Client: The target is the TnpV protein from Erysipelotrichaceae: MCIMKMKKGADHMKIEYRQHGDVLLPNLTLKPENEVQPGKYGLMRRQFLKEHRNYLFQEYLMDQSLNQHLMEIEQTAQKRKTQLMNQLKTKDGITEQLKKEDPILWGQKMYQIEREIDEILKTELIYR

The starting binder is a nanobody, numbered sequentially along its chain: EVQLVESGGGLVQAGGSLRLSCVASGITVSSAILAWYRQPPGNERDWVATILGDYLNYADSVKGRFTVSRDNAKNTLYLQMNSLEPEDTATYYCWDILKKIWGQGTLVTVSS

Predicted complex (target, then binder):
């Protein structure tokens, strides 16, 4: 019948989203949820976008590209973390021998390195 | 007592070069995790580069044009900026990532 009526839905009608590709396809409700979830860094990015880049966050939601973005951030962060971990372990003298000789000190140094890496990743990638 | 003092900013024509300095006191540049940031007029501060030991990383917008280095004897961090463009106009800051200490900034203006 009159297809135009469906297109005339107000902006707040986008929830049904049958429109965006999907008057023909109420398939938006069936869009497969990617089982892979972002890890720690992707979740930090999500929170940052929601709180400090809300316009961009809403655009990612509207484009249904948020999860892809968060997974890309997670992947980049993990690769960079590996590089930073190797550098910081070497700089701070953290070895398997230290782990055997003084596991408490080893644990404290590893915890500190993790905190330092998080601050670098926030600076360069996550909180941009 | 930790201080970071930037200098070396000024007016330069597009295509030119400029070297910024960040003199540190109260920390040791060779062991610190330091970054350069910039704040274009009317905009938020934006990350430019990080240095930690041998680790160097740059924002995509400056890769190949900017180089970070340091002089441990002078406890000074440098930012060599080449092939400057008008969009590089900003106040440039030195930042200690862990101690959360900013310098006062130095203004770079790139004219076309």
């Amino acid at each position: 019948m009159c297809i135009m009526k469906m297109k005339k839905g107000a902006d707040h009608m986008k929830i049904e989203y049958r429109q965006h590709g999907d008057v023909l396809l109420p398939n938006l409700t069936l869009k497969p949820e990617n089982e892979v979830q972002p890890g720690k860094y992707g979740l930090m990015r999500r929170q940052f976008l929601k709180e400090h880049r809300n316009y961009l966050f809403q655009e990612y939601l509207m484009d249904q590209s948020l999860n892809q973005h968060l997974m890309e951030i997670e992947q980049t962060a993990q690769k960079r973390k590996t590089q930073l971990m190797n550098q910081l372990k070497t700089k701070d003298g953290i070895t398997e021998q230290l782990k055997k000789e003084d596991p408490i000190l080893w644990g404290q140094k590893m915890y500190q390195i993790e905190r330092e890496i998080d601050e670098i990743l926030k600076t360069e990638l996550i909180y941009r | 007592e930790v201080q970071l003092v930037e200098s070396g900013g000024g007016l330069v024509q597009a295509g030119g070069s400029l070297r910024l300095s960040c003199v540190a006191s109260g920390i040791t540049v060779s062991s610190a995790i330091l970054a350069w940031y910039r704040q274009p007029p009317g905009n938020e501060r934006d990350w430019v580069a990080t240095i930690l030991g041998d680790y160097l990383n740059y924002a995509d917008s400056v890769k190949g044009r900017f180089t970070v280095s340091r002089d441990n004897a002078k406890n000074t961090l440098y930012l060599q900026m080449n092939s400057l463009e008008p969009e590089d106009t900003a106040t440039y800051y030195c930042w200690d990532i862990l101690k959360k200490i900013w310098g006062q900034g130095t203004l770079v203006t790139v004219s076309s």

How does it sit?

Consultant: Plausible as they may be, all structures and binding effects here are predicted, not measured. The nanobody lies across a mostly helical surface. In CDR2, Thr50, Tyr55 and Asn57 hydrogen-bond to target Glu124, while Leu52 rests against target Leu88 and Lys91. CDR1's Ile33 meets target Glu116 and Ile120, and CDR3 covers target Glu119. Framework Tyr37 and Trp47 press on target Thr123, while Glu44 and Asp46 pair with target Arg53 and Arg128.

Client: What does L52F/Y55M in CDR2 do?

Consultant: Predicted binding is about level, so the start remains the parent. Phe52 keeps leucine's contacts and reaches target Ile120. Met55 retains target Leu84 and Gln87 but gives up Arg80, Gln83 and the hydrogen bond to Glu124. The effects may offset each other.

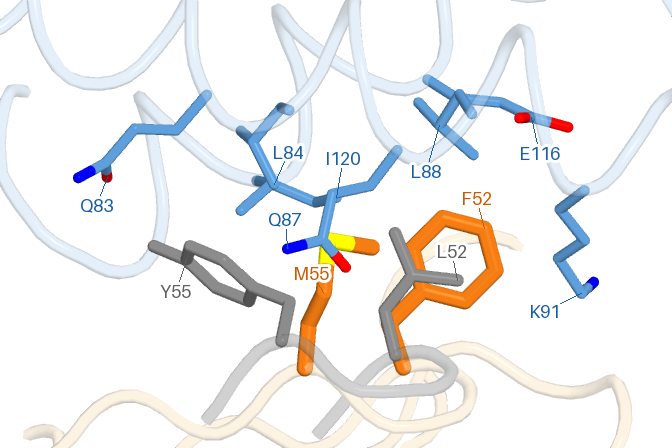
L52F/Y55M near target Leu84, Gln87, Leu88 and Ile120, with old side chains gray, new ones orange and target residues blue. Only one of the repeated predictions is pictured each time, with dashes for its possible hydrogen bonds; the text counts only contacts that most of the models share.

Client: And T50H, also in CDR2?

Consultant: A large predicted loss. Thr50 hydrogen-bonds to target Glu124, whereas the histidine design has no reliable placement. The ring may be too bulky there.

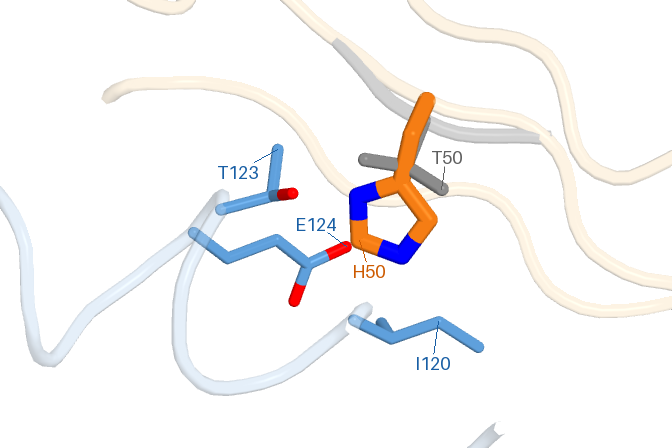
T50H overlaid on the parent's pose, by target Ile120, Thr123 and Glu124.

Client: What about I33L/L98Y, in CDR1 and CDR3?

Consultant: The prediction is a loss. In the parent, both positions touch target Glu116. Here the nanobody docks differently, with Leu33 against target Gly107, Gln108 and Tyr111, and Tyr98 also on Tyr111. Either substitution could be responsible.

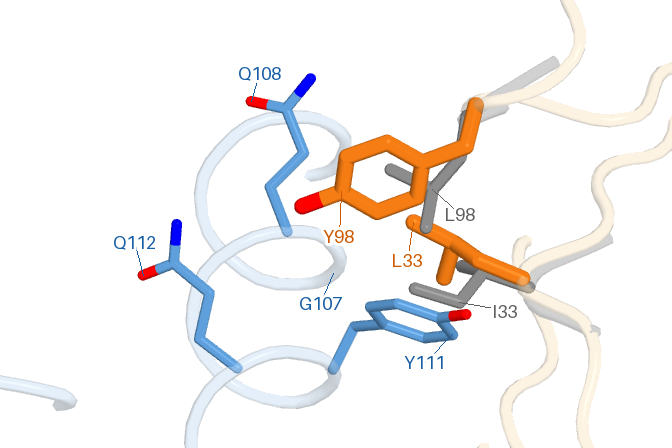
I33L/L98Y by target Gly107, Gln108 and Tyr111, with the parent overlaid on the new pose.

Client: How does N57D/K100R fare?

Consultant: It brings a large predicted loss, and no dependable pose. In the parent, CDR2's Asn57 hydrogen-bonds to target Glu124 and CDR3's Lys100 forms a salt bridge with target Glu119. Aspartate could repel Glu124, but its effect can't be separated from the arginine's.

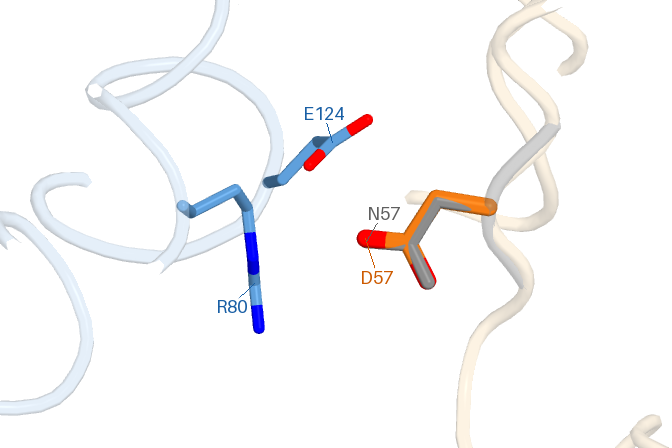
N57D overlaid on the parent's pose, by target Arg80 and Glu124.

Client: What happens with T50K/Y55H?

Consultant: The predicted loss is large. The nanobody reorients, and Lys50 pairs with target Glu72 in place of threonine's bond to Glu124. His55 still hydrogen-bonds to target Glu124, now also touching Thr76 and Leu125. A new salt bridge need not mean a better design.

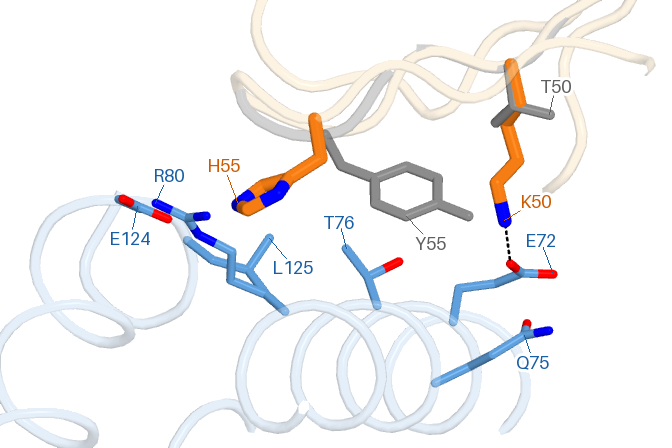
T50K/Y55H by target Glu72, Thr76 and Glu124, with the parent overlaid on the new pose.

Client: And K100F?

Consultant: This design suffers a large predicted loss, and its placement is uncertain. Phenylalanine cannot replace lysine's salt bridge to target Glu119, which suggests that the charge matters.

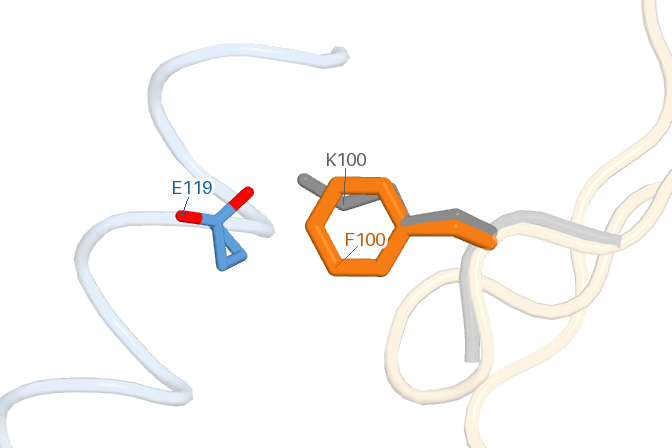
K100F overlaid on the parent's pose, by target Glu119.

Client: What about G53D/D54S in CDR2?

Consultant: That gives a predicted gain and becomes the parent. Gly53 has no consistent contact, while Asp53 rests against target Lys91. Position 54 only grazes target Gln87, before and after. The added contact may help, though the two substitutions share the credit.

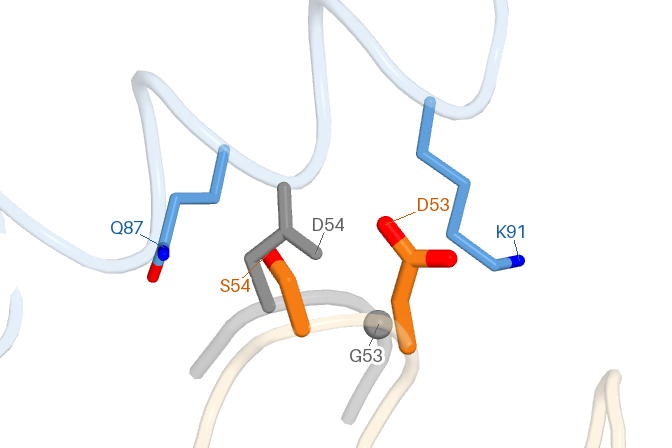
G53D/D54S beside target Gln87 and Lys91.

Client: What does L56I do in that loop?

Consultant: A predicted gain results, so this design becomes the parent. Neither side chain holds a steady target contact, so the effect is probably indirect, perhaps through loop shape. The backbone of binder Ser31 now hydrogen-bonds to target Lys91, Asn57 meets target Arg80, and Ile97 reaches target Ile120. Meanwhile, binder Ile33, Thr50 and Tyr55 lose packing against target Glu116, Glu124 and Leu84, respectively.

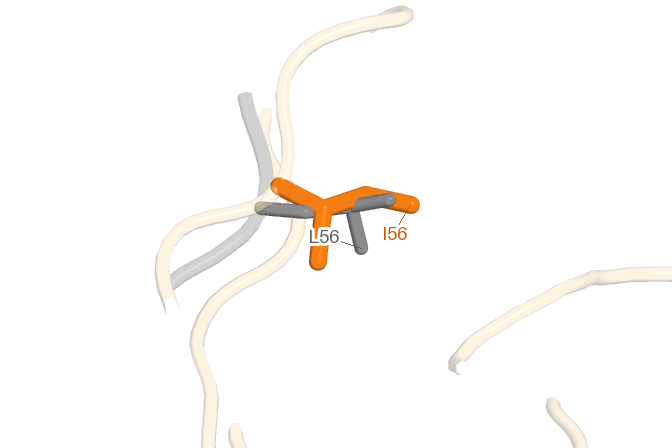
L56I, with no target residue near enough to draw.

Client: And D53S?

Consultant: Predicted binding is essentially unchanged, and the parent stays. Serine touches target Lys91 as aspartate does, so a negative charge seems unnecessary here.

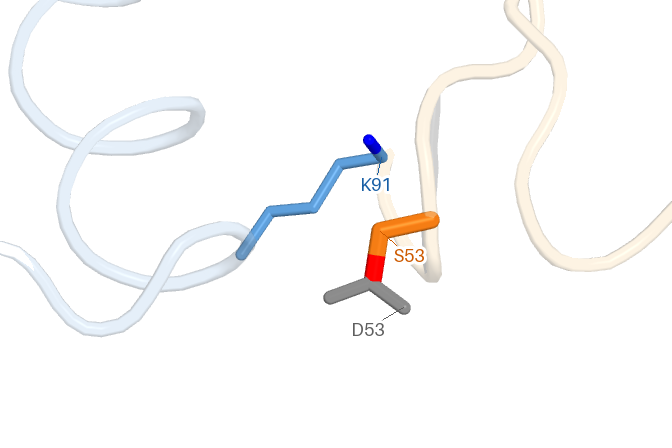
D53S beside target Lys91.

Client: How about T50V?

Consultant: It comes out as a large predicted loss. Valine is about threonine's size but lacks the hydroxyl that bonds to target Glu124. It lies against target Ile120, Thr123 and Glu124, while the pose shifts and binder Ser31 loses its bond to target Lys91. Nonpolar contact appears a poor substitute.

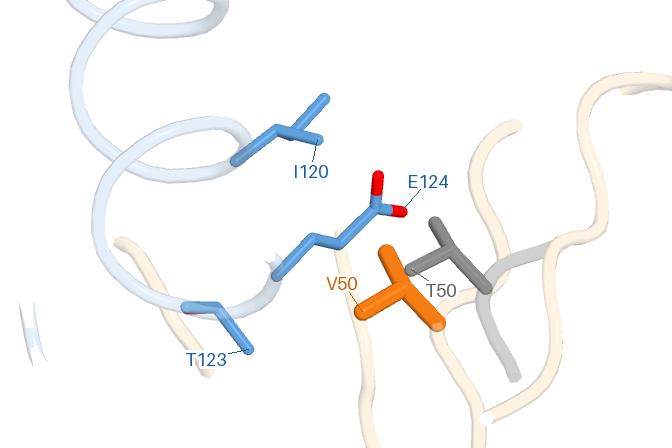
T50V among target Ile120, Thr123 and Glu124.

Client: What comes of L52W/I97F?

Consultant: A large loss is predicted, with no trustworthy pose. The parent's Leu52 fits against target Gln87 and Leu88, and CDR3's Ile97 against target Glu119, Ile120 and Thr123. Either larger ring might crowd the interface.

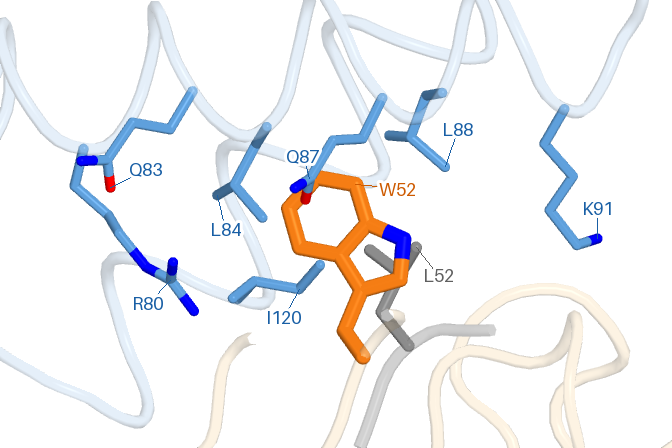
L52W near target Gln87, Leu88 and Lys91.

Client: And A35N/L98G?

Consultant: The pair produces a large predicted loss. CDR1 position 35 just brushes target Thr123 either way, but Gly98 gives up leucine's contacts with target Glu116 and Glu119. The pose slips, taking binder Ile97 off target Thr123. The missing side chain is a plausible cause, although Asn35 may contribute.

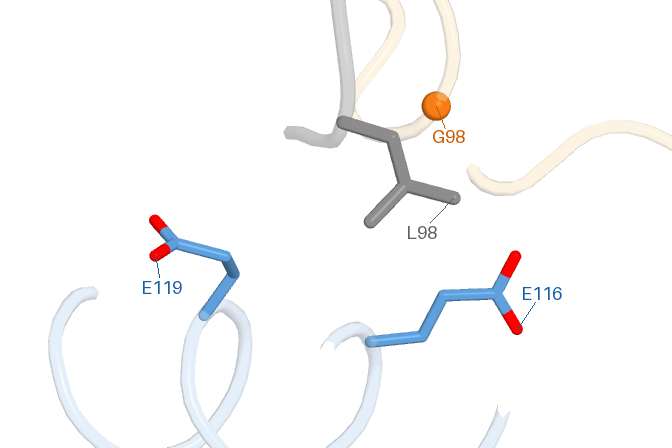
L98G beside target Glu116 and Glu119.

Client: What about I97W/L98I in CDR3?

Consultant: Here the predicted loss is large. Trp97 keeps isoleucine's partners, but Ile98 retains only target Glu116. As the pose shifts, binder Lys100 loses its salt bridge to target Glu119, and Tyr37 leaves target Thr123. Reshaping this pair seems to disturb neighboring contacts.

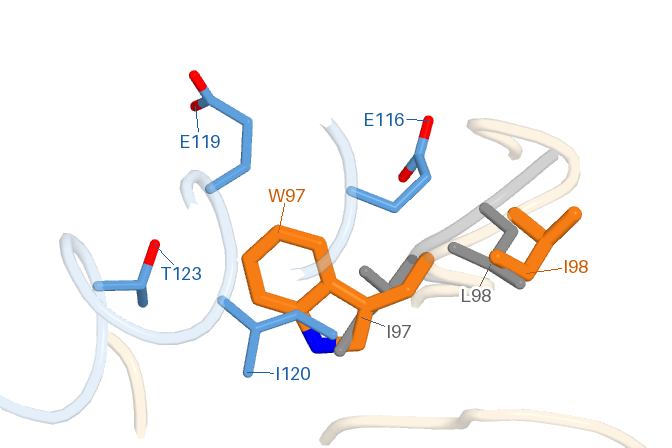
I97W/L98I by target Glu116, Glu119, Ile120 and Thr123, with the parent overlaid on the new pose.

Client: How does Y55E do?

Consultant: It registers a predicted loss. Tyr55 lies against target Gln87, whereas Glu55 pairs with target Lys99 and touches Trp106 in a different pose. The acid may suit the original site less well than a neutral ring.

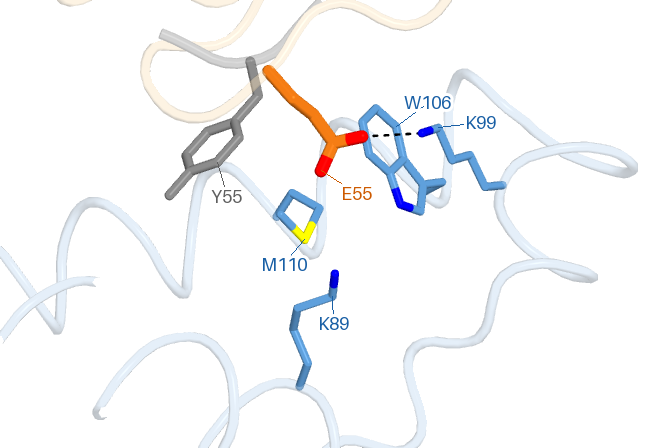
Y55E by target Lys99 and Trp106, with the parent overlaid on the new pose.

Client: And Y55F?

Consultant: There is no appreciable predicted change, so the parent is kept. Phenylalanine preserves the contact with target Gln87, suggesting that the hydroxyl is dispensable.

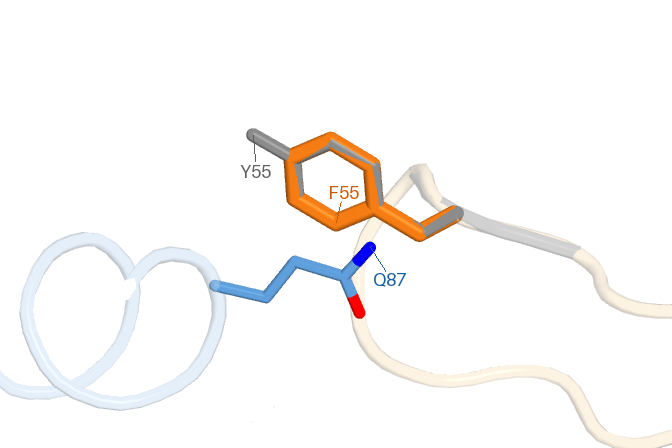
Y55F beside target Gln87.

Client: What does S31D/L98E do?

Consultant: The outcome is a large predicted loss, with no settled placement. In the parent, CDR1's Ser31 bonds to target Lys91 through its backbone, and Leu98 covers target Glu116 and Glu119. Glu98 would probably repel those acids, but Asp31 can't be cleared.

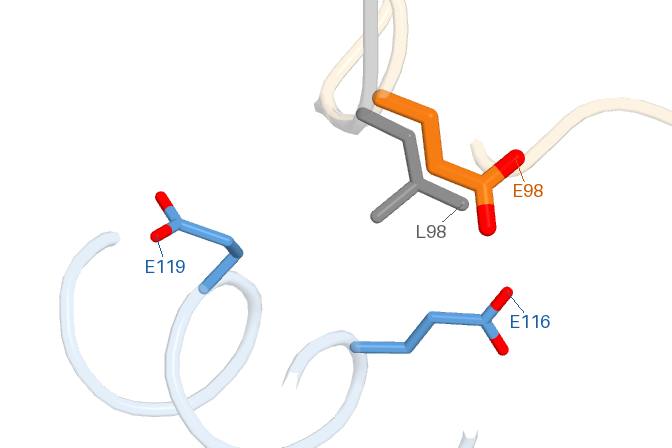
L98E overlaid on the parent's pose, by target Glu116 and Glu119.

Client: And T50Y?

Consultant: That means a large predicted loss. Like threonine, tyrosine hydrogen-bonds to target Glu124, and it adds a bond to Arg80. Yet the pose shifts, binder Asn57 loses packing against both, and Ser31 loses target Lys91. A hydroxyl apparently isn't enough on so large a side chain.

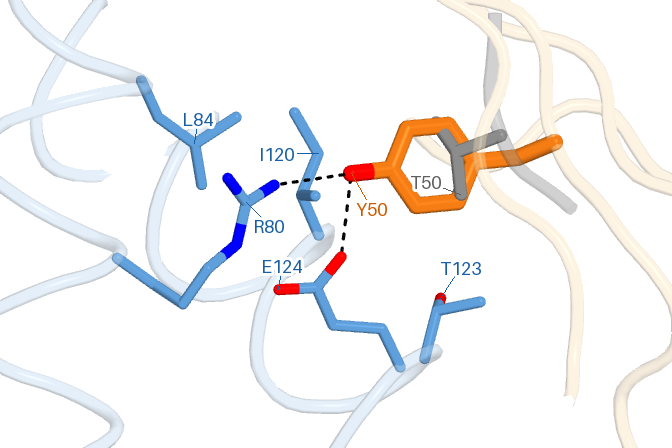
T50Y among target Arg80, Ile120 and Glu124.

Client: Which design is best overall?

Consultant: The one carrying G53D/D54S/L56I, a large predicted gain over the start, with a confidently modelled interface: EVQLVESGGGLVQAGGSLRLSCVASGITVSSAILAWYRQPPGNERDWVATILDSYINYADSVKGRFTVSRDNAKNTLYLQMNSLEPEDTATYYCWDILKKIWGQGTLVTVSS

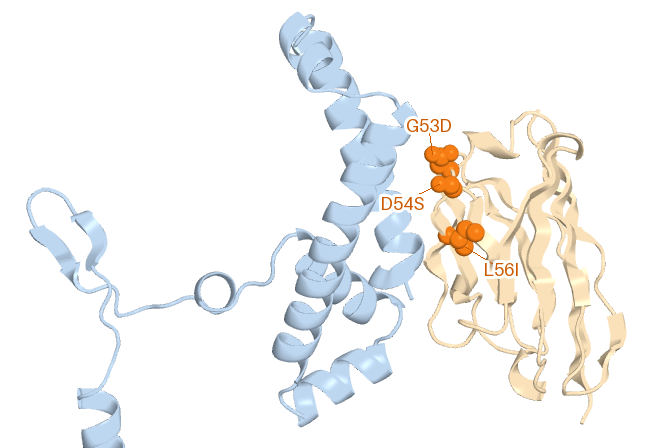
The final complex, with the target pale blue, the binder pale orange and side chains that differ from the start as orange spheres.

Client: So what does this target want from a binder?

Consultant: The predictions favor small, polar Thr50 and neutral Asn57 at target Glu124, and positively charged Lys100 at target Glu119. They favor moderately sized aliphatic side chains at binder positions 33, 97 and 98, over the target helix from Glu116 to Thr123, and at 52, by target Leu88. The evidence for those and for Asn57 comes from paired substitutions, and Phe52 is tolerated alongside Met55.

In CDR2, aspartate or serine suits 53, tyrosine or phenylalanine suits 55, and isoleucine is preferred to leucine at 56, despite making no steady contact. Framework Tyr37 and Trp47 on target Thr123, and Asp46 on target Arg128, complete the modelled interface, though none is varied.

The predictions argue against bulk or a missing hydroxyl at 50, phenylalanine at 100 and glutamate at 55. More tentatively, they discourage large rings at 97 and acids facing the target's glutamates.